Biochemist: The target is Drosophila odorant-binding protein 56h: MKSKFACILLFSCLISYVMAQKAEVAQQVVSCMTENGVTGEELNGLKSGDVKLEDVKDNVKCASQCVMAKLGFMNSKGVIQEDKVMDFFKDDPMKEQAEKALEACGSTTGANPCDTAFQIMVCLEKHVNDLMKA

The starting antibody Fv, numbered sequentially along each chain, is: VH: EVQLVQSGAEVKKPGASVKVSCKASGYTFTWYIIHWVRQAPGQGLEWIGGIYPKKGRTKYRRKFQGRVTMTADTSTSTVYMELSSLRSEDTAVYYCTRQQVTGFQVSFAYWGQGTLVTVSS VL: DVQVTQSPSSLSASVGDRVTITCRSSQSITPDFLFNSLSWYLHKPGKAPQLLIYGASNRASGVPDRFSGSGSGTDFTLTISSLQPEDFATYYCLQQDWQTGTFGQGTKVEIK

Predicted starting complex, target first:
């Protein structure tokens, strides 16, 4: 069954799930969008599909890295902090799905930390979507 | 406890500038956007603009573009709003307010006490 | 530029009355999750504005049950089910995203 949440790149299925569990995460998403100059028009374009994955600009990618860094899931060098991710999910019903997603996506790299975060989120989106079909 | 404490009342002549401060406490200053809202006598609330303190990014209502400047000092957790070329219609109470995010909703949950700015010849 | 219009501009009511205030936004505010919201505020002279309702229908902490909000799209309503003496004030709706906002012109609720 697919998630009821719209999974957009800033709000990958994993981040959208985290936002539903912790009120403070939504504030961090807003702060990261503001910090990186993401506009409402850009966000709407990503949600509608008018902005394709290949056309995503660095500001959106850096907002993605910002969110993961603020959650403690990624350091400033774009390295996933797997122990921090698993600690977040330790008592959560999604723990096994998070572990499988990290195994599949945690070694993904891009051209820089922002692109690495973006590519990991794209990978997580695909992998979590496949898991939700089960 | 989230608190926003503003500077005291100001009296100015037309053509002058005023700079109002808003000192924040009780939260992580660099995570939240601070907005400014005013109310002139006999008028409604009017949004002026907002600032993201960490980067100093601002957004202003078009009406105020060119006359308003918002700045932040992260070392003192203080935002400033400066309004130039003052006119009598700028006489108002000026509020700072902190944006709150709850789920996917935004609101103005925390407010300063207000600063009366009087512009008179 | 988003336009936000409240109705009525003022009303007179007695303690115990049901009061309804409407707000119309020129921008449709869908029930989406993209930080685009309609909220309601109470404002009394000499005091800072007070948040009553966020996200169209959610009461803020400490706000009495007699206050409720509803609506979606372009049309929104604040209802006070039984007006109390402390409720005589001016009420504002606010449309905002995380960067900008537009207040309605306000509705003054006066004692009859």
């Amino acid at each position: 069954m697919k998630s009821k949440f719209a999974c957009i790149l800033l709000f990958s299925c994993l981040i959208s799930y985290v936002m539903a569990q912790k009120a403070e995460v939504a504030q961090q998403v807003v702060s990261c969008m503001t910090e990186n100059g993401v506009t409402g028009e850009e966000l709407n374009g990503l949600k509608s599909g008018d902005v394709k994955l290949e056309d995503v600009k660095d500001n959106v990618k850096c907002a993605s890295q910002c969110v993961m860094a603020k959650l403690g899931f990624m350091n400033s060098k774009g390295v996933i902090q797997e122990d921090k991710v698993m600690d977040f999910f330790k008592d959560d019903p999604m723990k096994e799905q998070a572990e499988k997603a990290l195994e599949a996506c945690g070694s993904t790299t891009g051209a820089n930390p922002c692109d690495t975060a973006f590519q990991i989120m794209v990978c997580l989106e695909k992998h979590v979507n496949d898991l939700m079909k089960a | 406890e989230v608190q926003l404490v503003q500077s005291g009342a100001e009296v100015k002549k037309p053509g002058a500038s005023v700079k109002v401060s808003c000192k924040a406490s009780g939260y992580t200053f660099t995570w939240y956007i601070i907005h400014w809202v005013r109310q002139a006598p006999g008028q409604g609330l009017e949004w002026i603009g907002g600032i993201y303190p960490k980067k100093g990014r601002t957004k202003y209502r078009r009406k105020f573009q060119g006359r308003v400047t918002m700045t932040a000092d992260t070392s003192t957790s203080t935002v400033y709003m400066e309004l130039s070329s003052l006119r009598s219609e700028d006489t108002a109470v000026y509020y700072c307010t902190r944006q709150q995010v709850t789920g996917f909703q935004v609101s103005f949950a925390y407010w300063g006490q207000g600063t009366l700015v009087t512009v008179s010849s | 530029d988003v336009q936000v219009t409240q109705s009525p501009s003022s009303l007179s009511a007695s303690v115990g009355d049901r009061v309804t205030i409407t707000c119309r936004s020129s921008q449709s505010i869908t029930p989406d999750f993209l930080f685009n919201s309609l909220s309601w505020y109470l404002h009394k002279p000499g005091k800072a504005p007070q948040l009553l309702i966020y996200g169209a229908s959610n009461r803020a902490s400490g706000v009495p049950d007699r206050f409720s909000g509803s609506g979606s799209g372009t049309d929104f309503t604040l209802t006070i089910s039984s007006l109390q003496p402390e409720d005589f004030a001016t009420y504002y709706c606010l449309q905002q995203d995380w960067q900008t906002g537009t207040f309605g012109q306000g509705t003054k609720v006066e004692i009859k």

Structural biologist: The structures and binding effects may be plausible, but all are computed rather than measured.

Biochemist: What does VL F35→D do?

Structural biologist: Predicted binding is about the same, so the starting design remains the parent. The phenylalanine lies against target F11, V29, V30 and M33, whereas aspartate only grazes N44 and K47. VL W98 also loses some contacts, but VL F33 and L34 gain others, which may compensate.

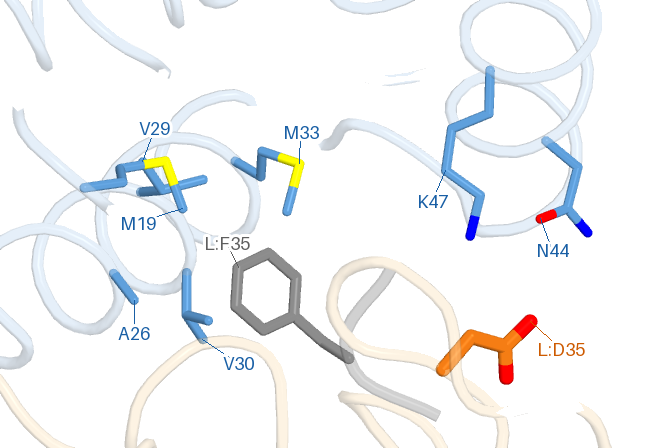
VL F35→D near target V29, V30, M33, N44 and K47, with the old side chain gray, the new one orange and target residues blue. Here and below, any dashes link polar atoms that lie close in one sampled model; the text counts only contacts that most of the models share.

Biochemist: And VL F33→S, in the same loop?

Structural biologist: It scores above the parent and is carried forward. The phenylalanine has no lasting target contact, and serine just brushes target N44. Nearby, VL L34 gains a backbone hydrogen bond to target N44, and VL F35 reaches target L43. Removing an unused ring may help CDR-L1 settle.

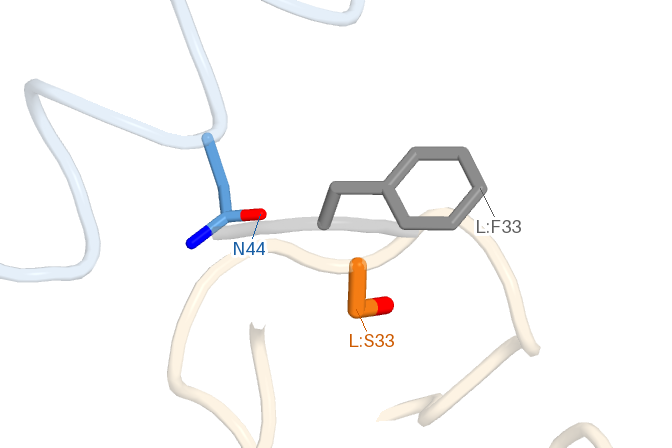
VL F33→S beside target N44, with the old binder superimposed on the new pose.

Biochemist: How does VH Q105→D fare?

Structural biologist: It scores level with the parent and is not kept. Neither side chain at this CDR-H3 position steadily touches the target, which probably explains why the added charge matters little.

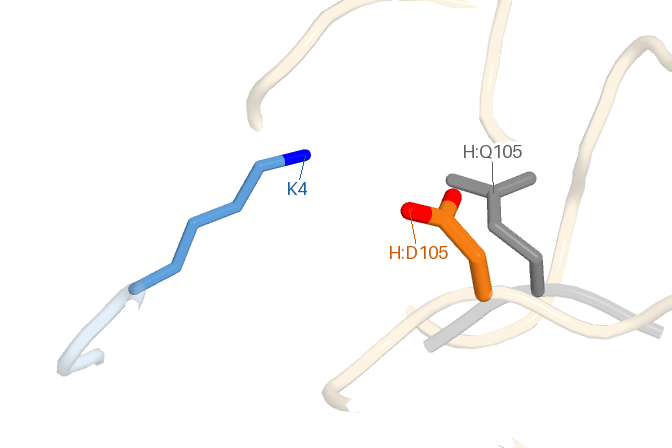
VH Q105→D, shown with target K4.

Biochemist: What about VL D32→E together with VL L34→N?

Structural biologist: Predicted binding is far weaker. The aspartate only skims target K47, and glutamate finds no steady partner. The leucine rests against target I8, L43 and K47; asparagine hydrogen-bonds to N44 but gives up that packing. Lost hydrophobic contact is a likely cause, though this candidate cannot separate the replacements.

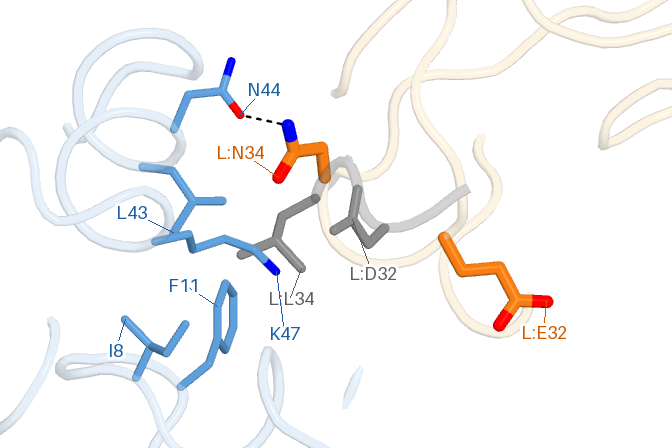
VL D32→E and L34→N with target I8, L43, N44 and K47.

Biochemist: In CDR-H2, what happens with VH Y52→R?

Structural biologist: It scores far below the parent. Tyrosine lies along the target helix at S31, T34 and E35, hydrogen-bonding to E35. Arginine touches target S31 and T34 but misses E35 despite their opposite charges, and VH K54 loses its salt bridge to that glutamate. Another positive charge may fit poorly in this already basic loop.

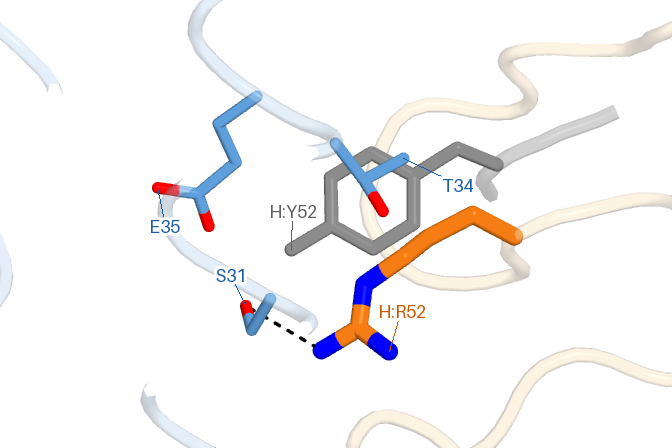
VH Y52→R with target S31, T34 and E35.

Biochemist: How about VL L34→F?

Structural biologist: That candidate underperforms in silico. Phenylalanine keeps leucine's contacts with target L43 and K47 and the backbone hydrogen bond to N44, but loses I8. Shape seems to matter here as well as hydrophobicity, and leucine stays.

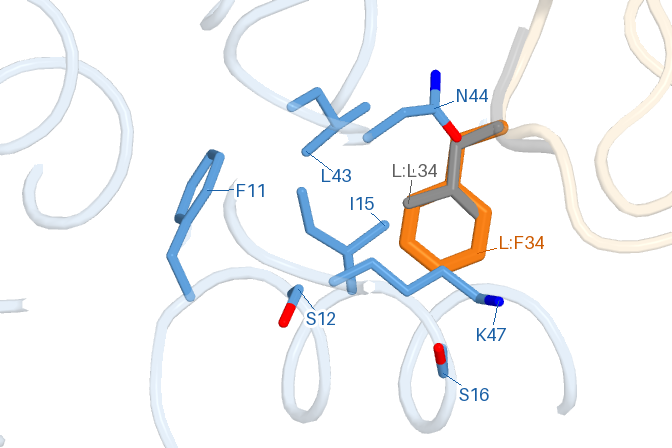
VL L34→F with target residues including F11, L43, N44 and K47.

Biochemist: What follows from VL W98→S, in CDR-L3?

Structural biologist: Predicted binding is much weaker. Tryptophan spans target V30, M33, V38, T39, G40 and L43, while serine makes only glancing contact with V30, M33 and T34. A new hydrogen bond from VL Q99 to the target V38 backbone apparently cannot replace the ring's broad, largely nonpolar coverage.

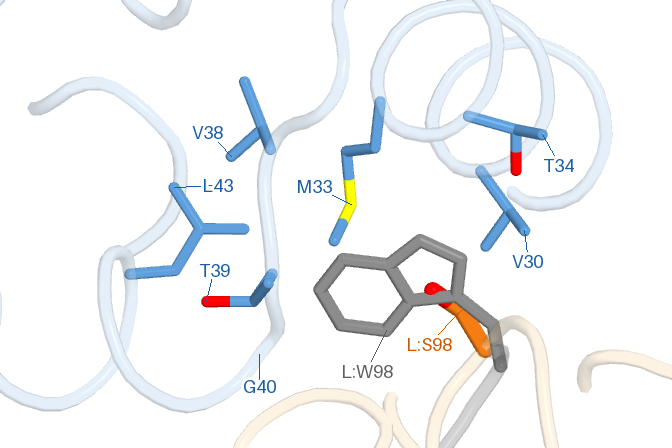
VL W98→S with target V30, M33, T34, V38, T39, G40 and L43.

Biochemist: And VH W31→D, in CDR-H1?

Structural biologist: It outperforms the parent in silico and takes its place. Both residues make backbone hydrogen bonds to target Q27 and S31, so the ring looks dispensable. Elsewhere, VH K55 gains a salt bridge to target E35, and CDR-L1 trades some contacts. Aspartate may suit the positive charge of nearby target K70, but its direct contacts don't explain the gain.

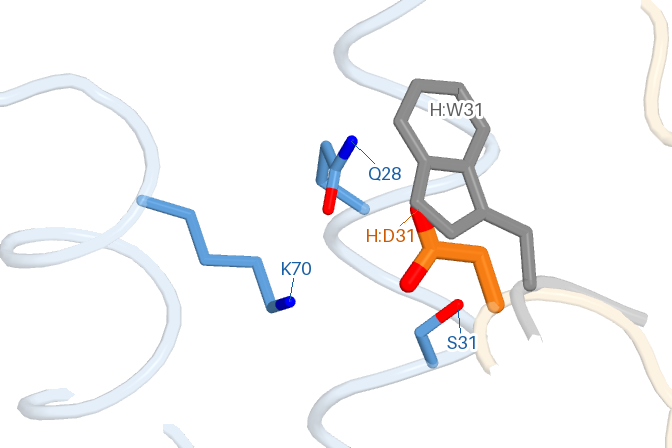
VH W31→D with target Q28, S31 and K70.

Biochemist: Where does VH Y52→L land?

Structural biologist: About even with the parent, which is retained. Leucine still covers target S31, T34 and E35, without tyrosine's hydrogen bond to E35. Packing may therefore matter more than the hydroxyl, although a new salt bridge between VH D31 and target K70 could mask a cost.

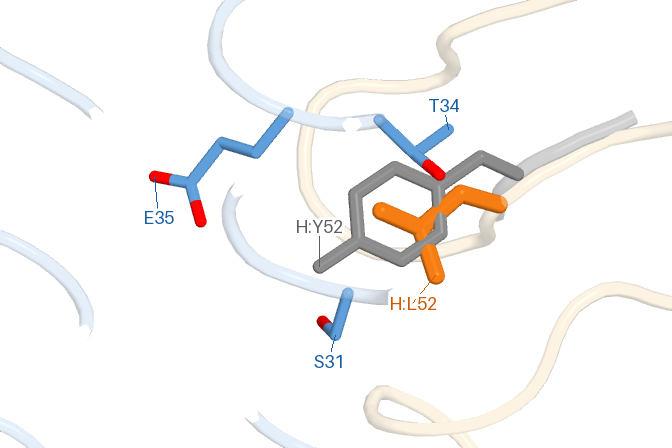
VH Y52→L with target S31, T34 and E35.

Biochemist: What is the effect of VH R57→K?

Structural biologist: Predicted binding hardly changes, so it is not adopted. Arginine hydrogen-bonds to the target backbone at T34 and E35 and leans on T34 and G37. Lysine keeps the E35 backbone bond and lies against that residue, apparently an even exchange.

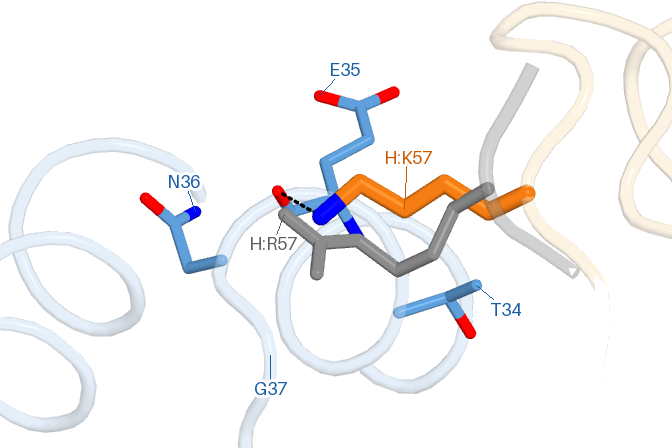
VH R57→K with target T34, E35, N36 and G37.

Biochemist: And VH Y52→V?

Structural biologist: It scores below the parent. Valine touches only target T34, losing tyrosine's contacts with S31 and E35. Taken with leucine and arginine, this suggests the position prefers an uncharged side chain long enough to reach target E35.

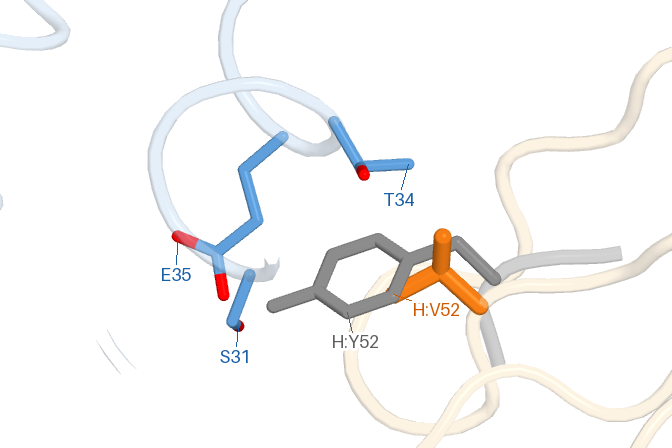
VH Y52→V with target S31, T34 and E35.

Biochemist: How does VH I33→L compare?

Structural biologist: It performs much like the parent in silico, and isoleucine stays. Isoleucine sits against target T34, while leucine only brushes V30 and T34. That small CDR-H1 contact seems to contribute little.

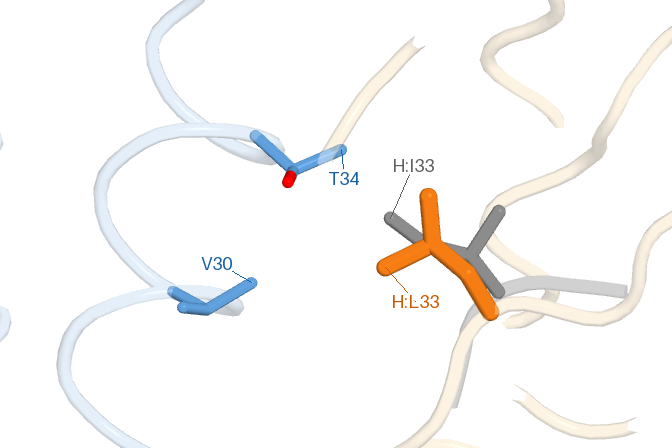
VH I33→L with target V30 and T34.

Biochemist: What about VL F35→L?

Structural biologist: It scores far below the parent. Of the ring's contacts with target F11, V29, V30 and M33, leucine keeps only V30, and the salt bridge from VH K55 to target E35 also goes. Lost packing cannot be the whole explanation, since aspartate is tolerated here in the starting design. That candidate still has VL F33, which moves onto target M19, so the surrounding loop may decide whether the loss is absorbed.

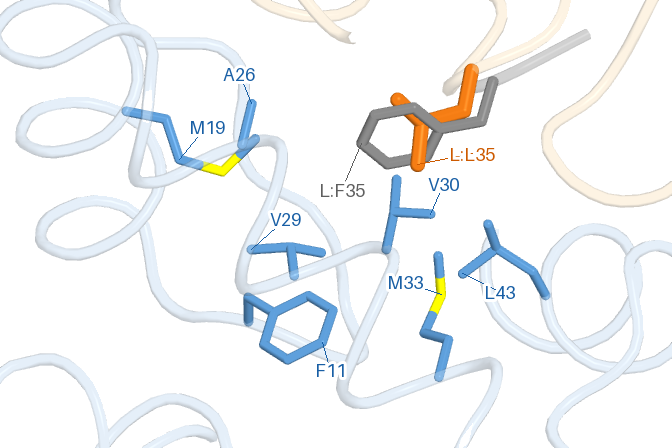
VL F35→L with target residues including F11, V29, V30 and M33.

Biochemist: And VH R57→Y combined with VL N36→L?

Structural biologist: Predicted binding is stronger, and both are carried forward. Tyrosine rests on target E35, giving up arginine's hydrogen bonds to the target backbone. The asparagine has no steady contact, and leucine lightly touches target N44. VL L34 regains its backbone hydrogen bond to target N44 and VL W98 adds a hydrogen bond to target T34, though VH K55 loses its salt bridge. The overall fit may improve, but neither replacement can be credited alone.

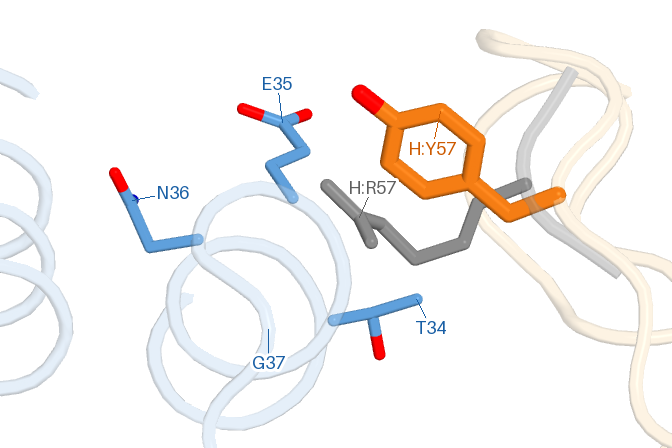
VH R57→Y with target T34, E35, N36 and G37.

Biochemist: Which candidate ranks highest overall?

Structural biologist: The one carrying VH W31→D and R57→Y with VL F33→S and N36→L. It scores far above the start, with moderate confidence in its predicted interface. Its sequence is: VH: EVQLVQSGAEVKKPGASVKVSCKASGYTFTDYIIHWVRQAPGQGLEWIGGIYPKKGYTKYRRKFQGRVTMTADTSTSTVYMELSSLRSEDTAVYYCTRQQVTGFQVSFAYWGQGTLVTVSS VL: DVQVTQSPSSLSASVGDRVTITCRSSQSITPDSLFLSLSWYLHKPGKAPQLLIYGASNRASGVPDRFSGSGSGTDFTLTISSLQPEDFATYYCLQQDWQTGTFGQGTKVEIK

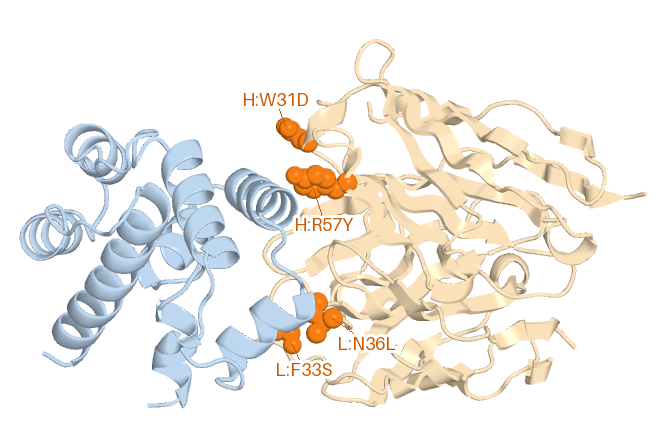
The whole final complex, with the target pale blue, the binder pale orange and side chains that differ from the start as orange spheres.

Biochemist: So what does this target want from a binder?

Structural biologist: The predictions favor hydrophobic coverage around target F11, V30, M33 and L43, supplied by tryptophan at VL 98, leucine at VL 34 and, in the final loop, phenylalanine at VL 35. Beside target T34 and E35, they favor tyrosine or leucine at VH 52, with VH K54 providing a salt bridge. VH V101 and F104 add nonpolar contacts, though no candidate tests them.

Small polar residues are preferred to bulky rings at VH 31 and VL 33, and tyrosine at VH 57 is favored together with leucine at VL 36. The predictions argue against serine at VL 98, leucine at VL 35, phenylalanine at VL 34, the paired VL D32→E and L34→N, and arginine or valine at VH 52.